Researcher: The target is a bacterial NAD-dependent epimerase/dehydratase domain-containing protein.

Target sequence: MKILVTGASSRLAQAVVAELGQEHSLRLMEGVPVTPPEKTESVQGSLLNPDDAWRAVRGMEAVIHTGEPPPDLPEGGLARDQALLDLATRGTHNLFKAAVEAGVRRLLYAGALAVFSPYPDDVYISELWKPLPTPEMGEMSRYLGEQVCREFARDYTVTATSLRLGKLTLEEEVAGQTPDLMWLDLRDAAQAFRCALGRDNGRDVSWTRRWAVCHVGADIPNPKYLTSQALTNMGYKPAHNFRANWTKQTTKMSP

Starting minibinder: MSRWRFPRRGNETPTERALADLLEATLDEIEEELENVDPEENPERYEKLRAIRRALISFLRELA

Structure prediction before any mutation:
Amino acid sequence: MKILVTGASSRLAQAVVAELGQEHSLRLMEGVPVTPPEKTESVQGSLLNPDDAWRAVRGMEAVIHTGEPPPDLPEGGLARDQALLDLATRGTHNLFKAAVEAGVRRLLYAGALAVFSPYPDDVYISELWKPLPTPEMGEMSRYLGEQVCREFARDYTVTATSLRLGKLTLEEEVAGQTPDLMWLDLRDAAQAFRCALGRDNGRDVSWTRRWAVCHVGADIPNPKYLTSQALTNMGYKPAHNFRANWTKQTTKMSP
Amino acid sequence: MSRWRFPRRGNETPTERALADLLEATLDEIEEELENVDPEENPERYEKLRAIRRALISFLRELA
């Protein structure tokens, strides 16, 4: 399959390239120059420019939109917040509009479990629960980008999938730390995208079947976030579940 | 109640219409939050809400 991966300088995109690059033909997009792996092409451009979005998507069969910002944004303050929000809204819209107009049938988005952060610890949150994003830019931008993604399933014969990812890390990087219920290894996040590529519901009469949301986490007994739908419905089998951290835990589990 | 109504293009897609409706509703929520935030007491939250408001208005104008 010919797949565009956005945010190519990000750790998430690098994990996706490592997972998919042997079996698929990848194109990478980023706002700054990147050095692609052998036999992989790249496009430098901004999603805020519709012509750049068109150059990135033409000839592709699927889009994996990581929503990861380019590395050259301001480090903080209002300028950074504005850029993140613009990329998440107008940028995501430009990308998916160009993609559907170019005949792309699979749209995949990296959502975030963090959109549920205001919920108390004594509830059990499924994919059917309403997101409650705070005005934190990471949460708000992921929420808005997911809403943009969803609306393309209404109008177009596309399969649209949002993977609401946990906190991305590597199992090795958190060795010895108190475990976190939201940890998700980058390699397993990439596997979830590989599994989600198997969805092909774009010709379904009901737009609610063309659209899917899936919570993606480690395979742990999670008391707050229901993440088992990916295991049972997508063939997702995470290999990095932070077992050393959980078996060495001498304090109660984080919520 | 929405306080914001943006003119719609005659050639807007159903996707663009649905996004504009969502953004107008979100903008109303942000305006209500801004009315209840003391900028001297919580300046960081005030500035975050203003950034969100600005981005929503900008996107609505692009869709119009």

Modeller: Every structure and binding change here comes from prediction, with nothing measured at the bench.

Researcher: What does p.Glu16Asp/p.Ala51Ile do to the binder?

Modeller: It comes out far ahead in the prediction and becomes the incumbent. In the binder's second helix, Ala51 only grazes the target, whereas the larger Ile51 rests against target Leu78, Asp81 and Gln82, plausibly filling spare room. In the first helix, Asp16 trades glutamate's salt bridge with target Lys97 for a hydrogen bond to His93, which binder Leu63 now also touches. Neither replacement can take the credit alone.

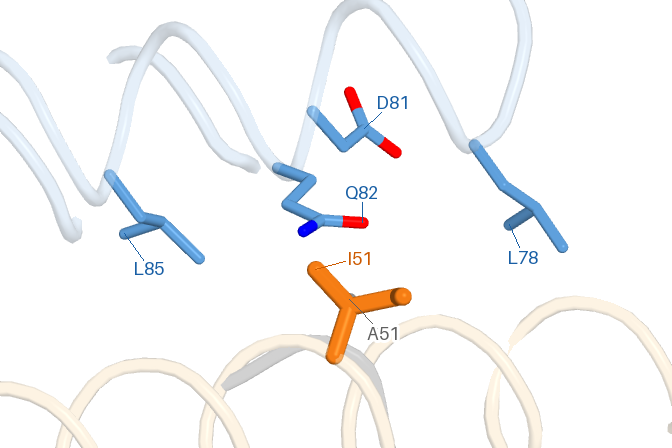
Binder p.Ala51Ile beside target Leu78, Asp81, Gln82 and Leu85, with the old side chain gray, the new one orange and the target blue. These views use one predicted model apiece and draw its polar contacts as dashes; some don't hold up in repeat predictions, and the text doesn't count them.

Researcher: With those in place, how does p.Ala18Met/p.Phe59Trp fare?

Modeller: It is a much poorer predicted binder. In the incumbent, Ala18 lies against target Glu151 and Arg154, and Phe59 against Thr89, Arg90, His93 and Val148. Both replacements add bulk, so crowding is possible, but the variant cannot be placed reliably enough to read its contacts.

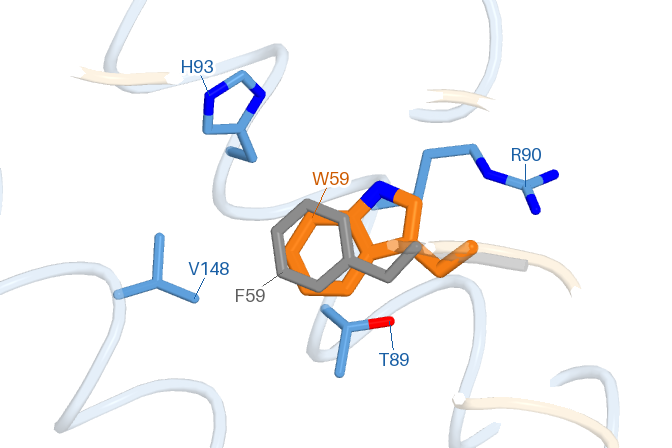
Binder p.Phe59Trp with target Thr89, Arg90, His93 and Val148.

Researcher: And p.Ala18Thr/p.Ile51Tyr?

Modeller: Predicted binding is far weaker. Thr18 only brushes target Glu151, and Tyr51 keeps Leu78 but loses Asp81 and Gln82. The binder sits differently, with its Pro14 leaving target Asp155 and its Thr15 leaving Glu151. A long aromatic ring may overfill a space that suits isoleucine, though Thr18 could also be responsible.

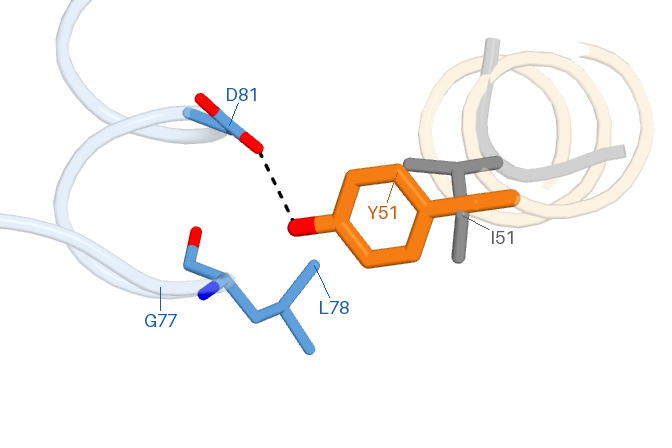
Binder p.Ile51Tyr with target Gly77, Leu78 and Asp81.

Researcher: What happens with p.Lys48Gln/p.Phe59Met?

Modeller: The pair is computed to be highly unfavorable. Binder Lys48 forms a salt bridge with target Asp81 and lies along Pro135 and Met137; neutral Gln48 retains only Pro135. Met59 leaves the phenylalanine's site for target Leu85 and Asp86. The binder also moves, and its Thr15 loses hydrogen bonds to target Glu151 and Asp155.

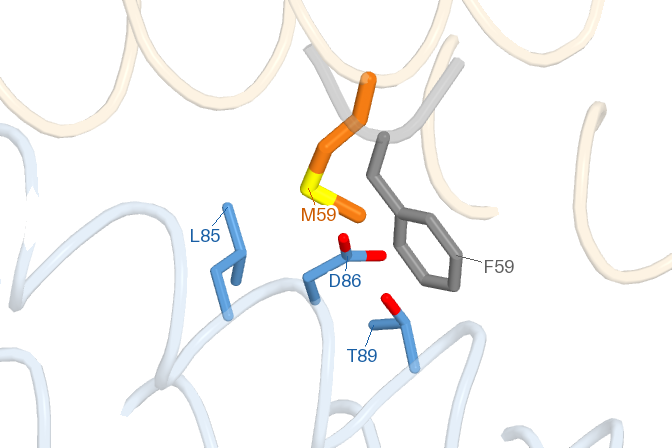
Binder p.Phe59Met with target Leu85, Asp86 and Thr89.

Researcher: What about p.Thr15Glu/p.Ile52Leu?

Modeller: That falls far behind in the prediction. Binder Thr15 hydrogen-bonds to target Asp155 and the backbone of Glu151, an acidic neighborhood that may repel glutamate. The binder settles into another position, with Glu15 near target His93, Lys97 and Tyr156. Meanwhile Leu52 keeps target Met137 and Met140 but gives up isoleucine's contacts with Leu85 and Pro135.

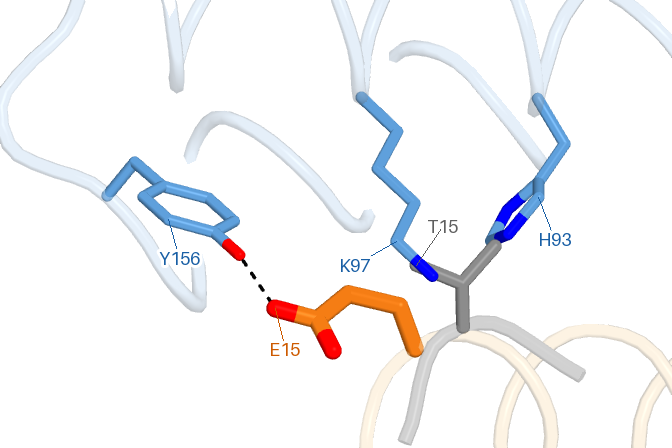
Binder p.Thr15Glu with target His93, Lys97 and Tyr156.

Researcher: How does the round with p.Thr15Asn/p.Leu63Met go?

Modeller: It is predicted to weaken binding greatly. Asn15 preserves threonine's hydrogen bonds, so their loss cannot be the reason, but its packing moves from target Glu151 toward Asp155 and Tyr156. Met63 lacks leucine's steady contact with target His93. Binder Pro14 also parts from Asp155, and Phe59 from Val148. Looser packing may be the cost, from either replacement.

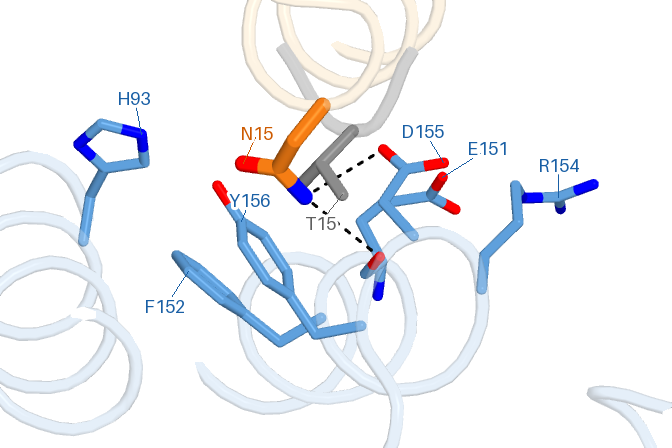
Binder p.Thr15Asn with target His93, Glu151, Phe152, Arg154, Asp155 and Tyr156.

Researcher: What does p.Thr26Ile do?

Modeller: Predicted binding is stronger, and this is the new incumbent. Thr26, in the binder's first helix, has no lasting contact, while Ile26 reaches target Tyr143 and Leu144. Isoleucine keeps the branched shape but swaps a hydroxyl for hydrocarbon, which probably suits those largely nonpolar neighbors. As the sole replacement, it earns the credit.

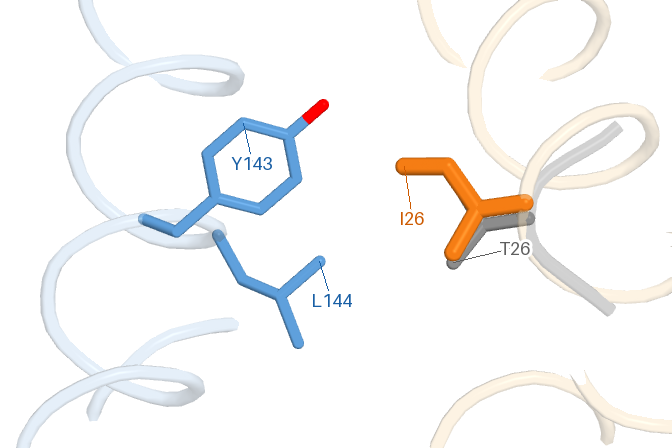
Binder p.Thr26Ile with target Tyr143 and Leu144.

Researcher: And p.Lys48Val on that background?

Modeller: This is a far poorer predicted binder. Val48 still touches target Pro135 and Met137, but the salt bridge to Asp81 is gone. Glutamine loses that same bridge, so the positive charge appears to matter here, and nonpolar contact does not make up for it.

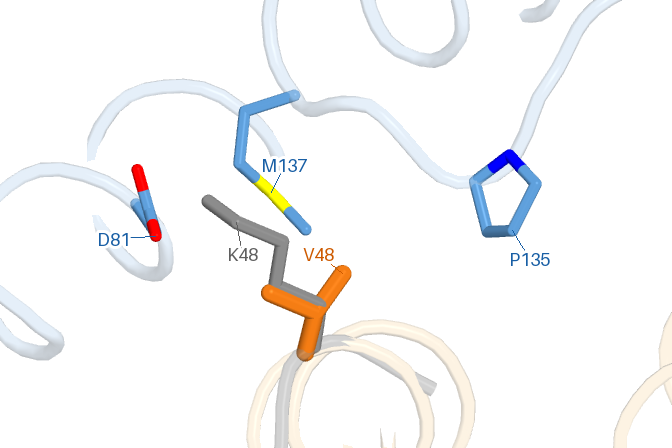
Binder p.Lys48Val with target Asp81, Pro135 and Met137.

Researcher: Where does p.Leu22Val/p.Arg54Ala land?

Modeller: It comes out ahead in the prediction, and both replacements are carried forward. Val22 touches target Gln147 just as leucine does. Arg54 only skims target Gln82, and Ala54 makes no regular contact. Elsewhere, binder Ser58 gains a hydrogen bond to target Arg90. Smaller side chains may let the helices settle better, but the contacts do not show which replacement helps.

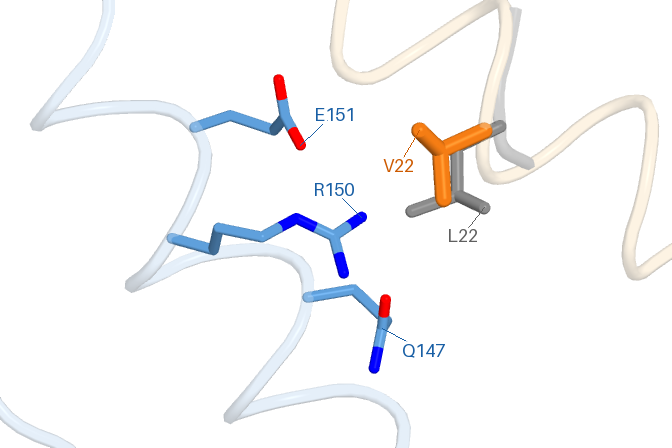
Binder p.Leu22Val with target Gln147, Arg150 and Glu151.

Researcher: What about p.Arg50Met/p.Glu62Asp?

Modeller: Predicted binding is about the same, so the incumbent stays. Binder position 50 has no steady partner either way. The shorter Asp62 keeps glutamate's salt bridge to target Arg90, without the accompanying packing. Binder Thr15 loses its hydrogen bonds to target Asp155 at no evident cost, so those may be dispensable.

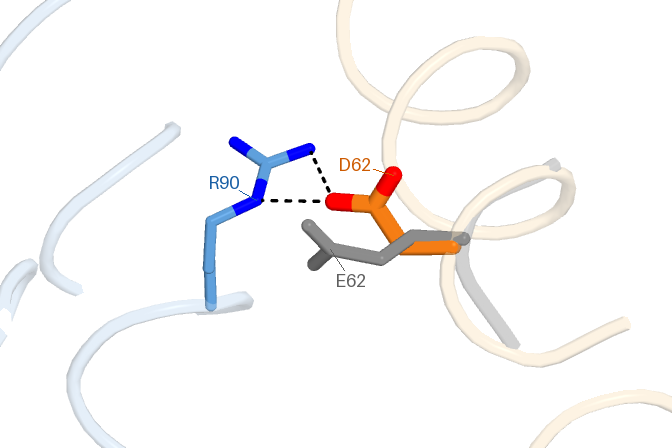
Binder p.Glu62Asp with target Arg90.

Researcher: And p.Glu33Gln/p.Glu62Asp?

Modeller: It draws level with the incumbent in the prediction. Binder position 33, in the first helix, does not engage the target whether charged or neutral, and Asp62 again pairs with target Arg90.

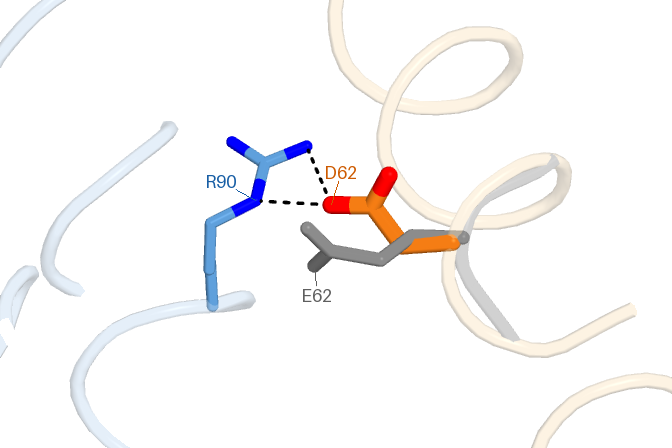
Target Arg90 beside binder p.Glu62Asp.

Researcher: What comes of p.Leu19Met/p.Phe59Leu?

Modeller: Predicted binding is much weaker. Met19 keeps target Val148 but exchanges Glu151 for His93. Leu59 holds Thr89 and Arg90 while losing the ring's contact with His93. The hydrogen bond from binder Ser58 to Arg90 disappears, and a new salt bridge from binder Asp16 to target Lys97 does not rescue the design. Phenylalanine may fit its site especially well, although every replacement there comes with a second one.

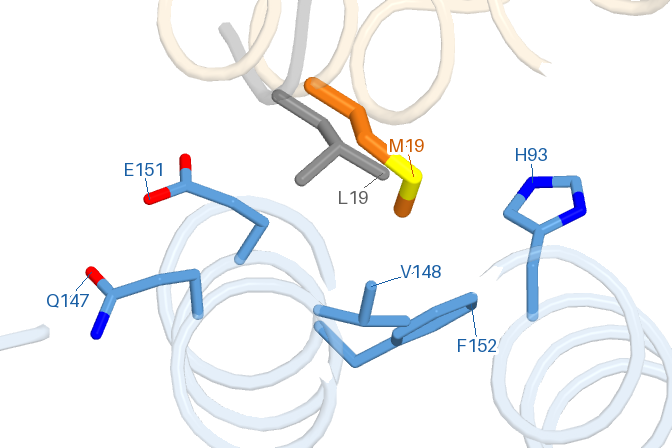
Binder p.Leu19Met with target His93, Gln147, Val148, Glu151 and Phe152.

Researcher: What does p.Glu62Asp do alone?

Modeller: It is computed to be essentially neutral. The salt bridge to target Arg90 survives, suggesting that either acid serves and glutamate's extra packing adds little.

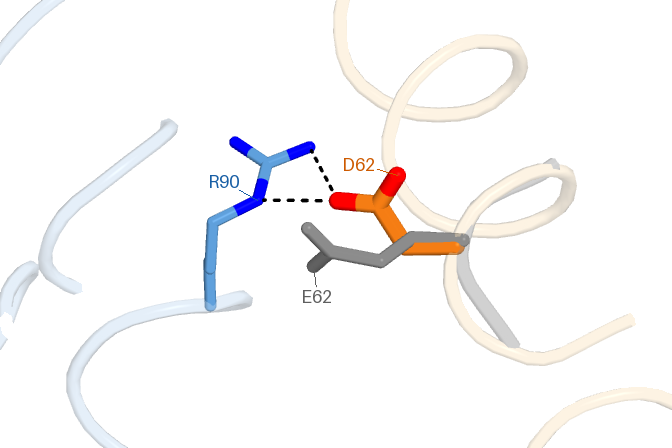
The single binder replacement p.Glu62Asp with target Arg90.

Researcher: How about p.Arg9Lys/p.Glu33Gln?

Modeller: The prediction hardly changes. Binder position 9 lies in the loop before the first helix, and neither it nor position 33 holds onto the target, before or after.

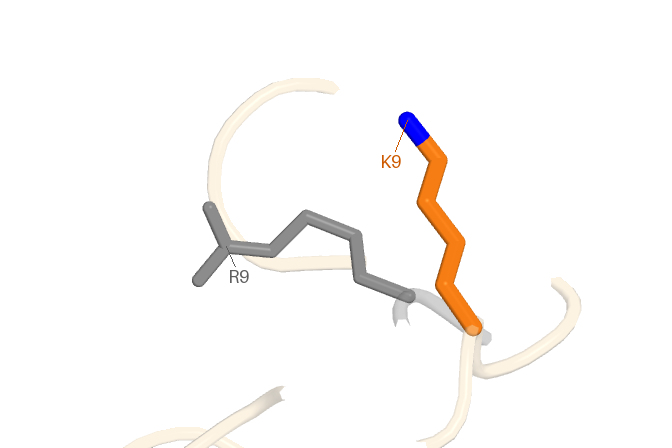
Binder p.Arg9Lys, with no target residue near enough to draw.

Researcher: And p.Met1Val/p.Glu62Asp?

Modeller: It is a comparable predicted binder. The binder's first residue makes no persistent contact as methionine or valine, and Asp62 maintains the charge pairing with target Arg90.

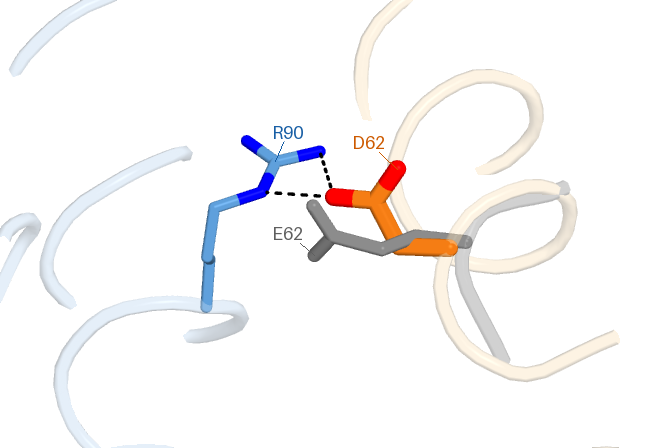
Binder p.Glu62Asp next to target Arg90.

Researcher: What does p.Ser2Glu do?

Modeller: It leaves predicted binding much as it is. The added charge sits in the binder's opening loop, where neither serine nor glutamate finds a steady target partner.

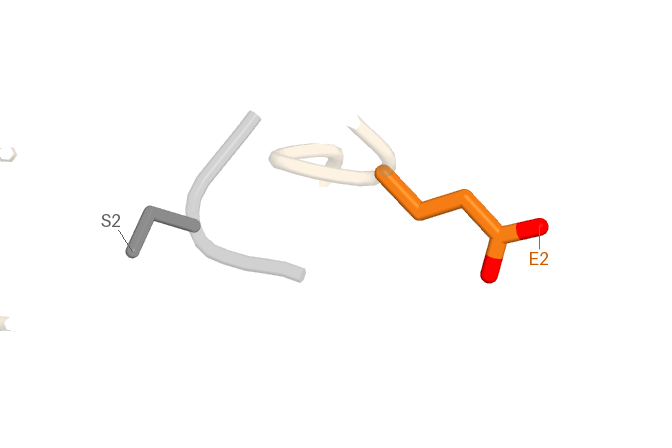
Binder p.Ser2Glu, with no target residue within drawing range.

Researcher: Which design is best overall?

Modeller: The one carrying p.Glu16Asp/p.Leu22Val/p.Thr26Ile/p.Ala51Ile/p.Arg54Ala. It is a far better predicted binder than the start, with a confidently modelled interface.

Final sequence: MSRWRFPRRGNETPTDRALADVLEAILDEIEEELENVDPEENPERYEKLRIIRAALISFLRELA

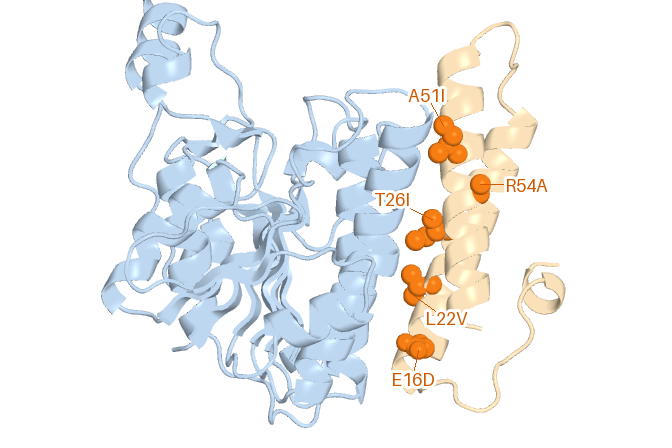
The final complex, with the target pale blue, the binder pale orange and side chains that differ from the start as orange spheres.

Researcher: What does this target want from a binder?

Modeller: The predictions favor two helices presenting well-fitted nonpolar side chains, supported by charge pairs. The clearest evidence is for binder Ile26 against target Tyr143 and Leu144, and for positively charged Lys48 opposite Asp81. At binder position 62, either acid suits target Arg90.

Paired replacements give less certain support for Ile51 by target Leu78, Ile52 among Leu85, Pro135, Met137 and Met140, Phe59 over Thr89, Arg90 and His93, and Leu63 beside His93. On the binder's first helix, they favor small polar Thr15 near target Asp155, Asp16 by His93, tiny Ala18 by Arg154, Leu19 on Val148 and compact Val22 on Gln147.

The predictions argue against removing the charge at binder position 48 and, more tentatively, against enlarging 15 or 18, putting tyrosine at 51 or replacing Phe59. The replacements at 1, 2, 9, 33 and 50, which lack steady target contacts, offer no predicted gain.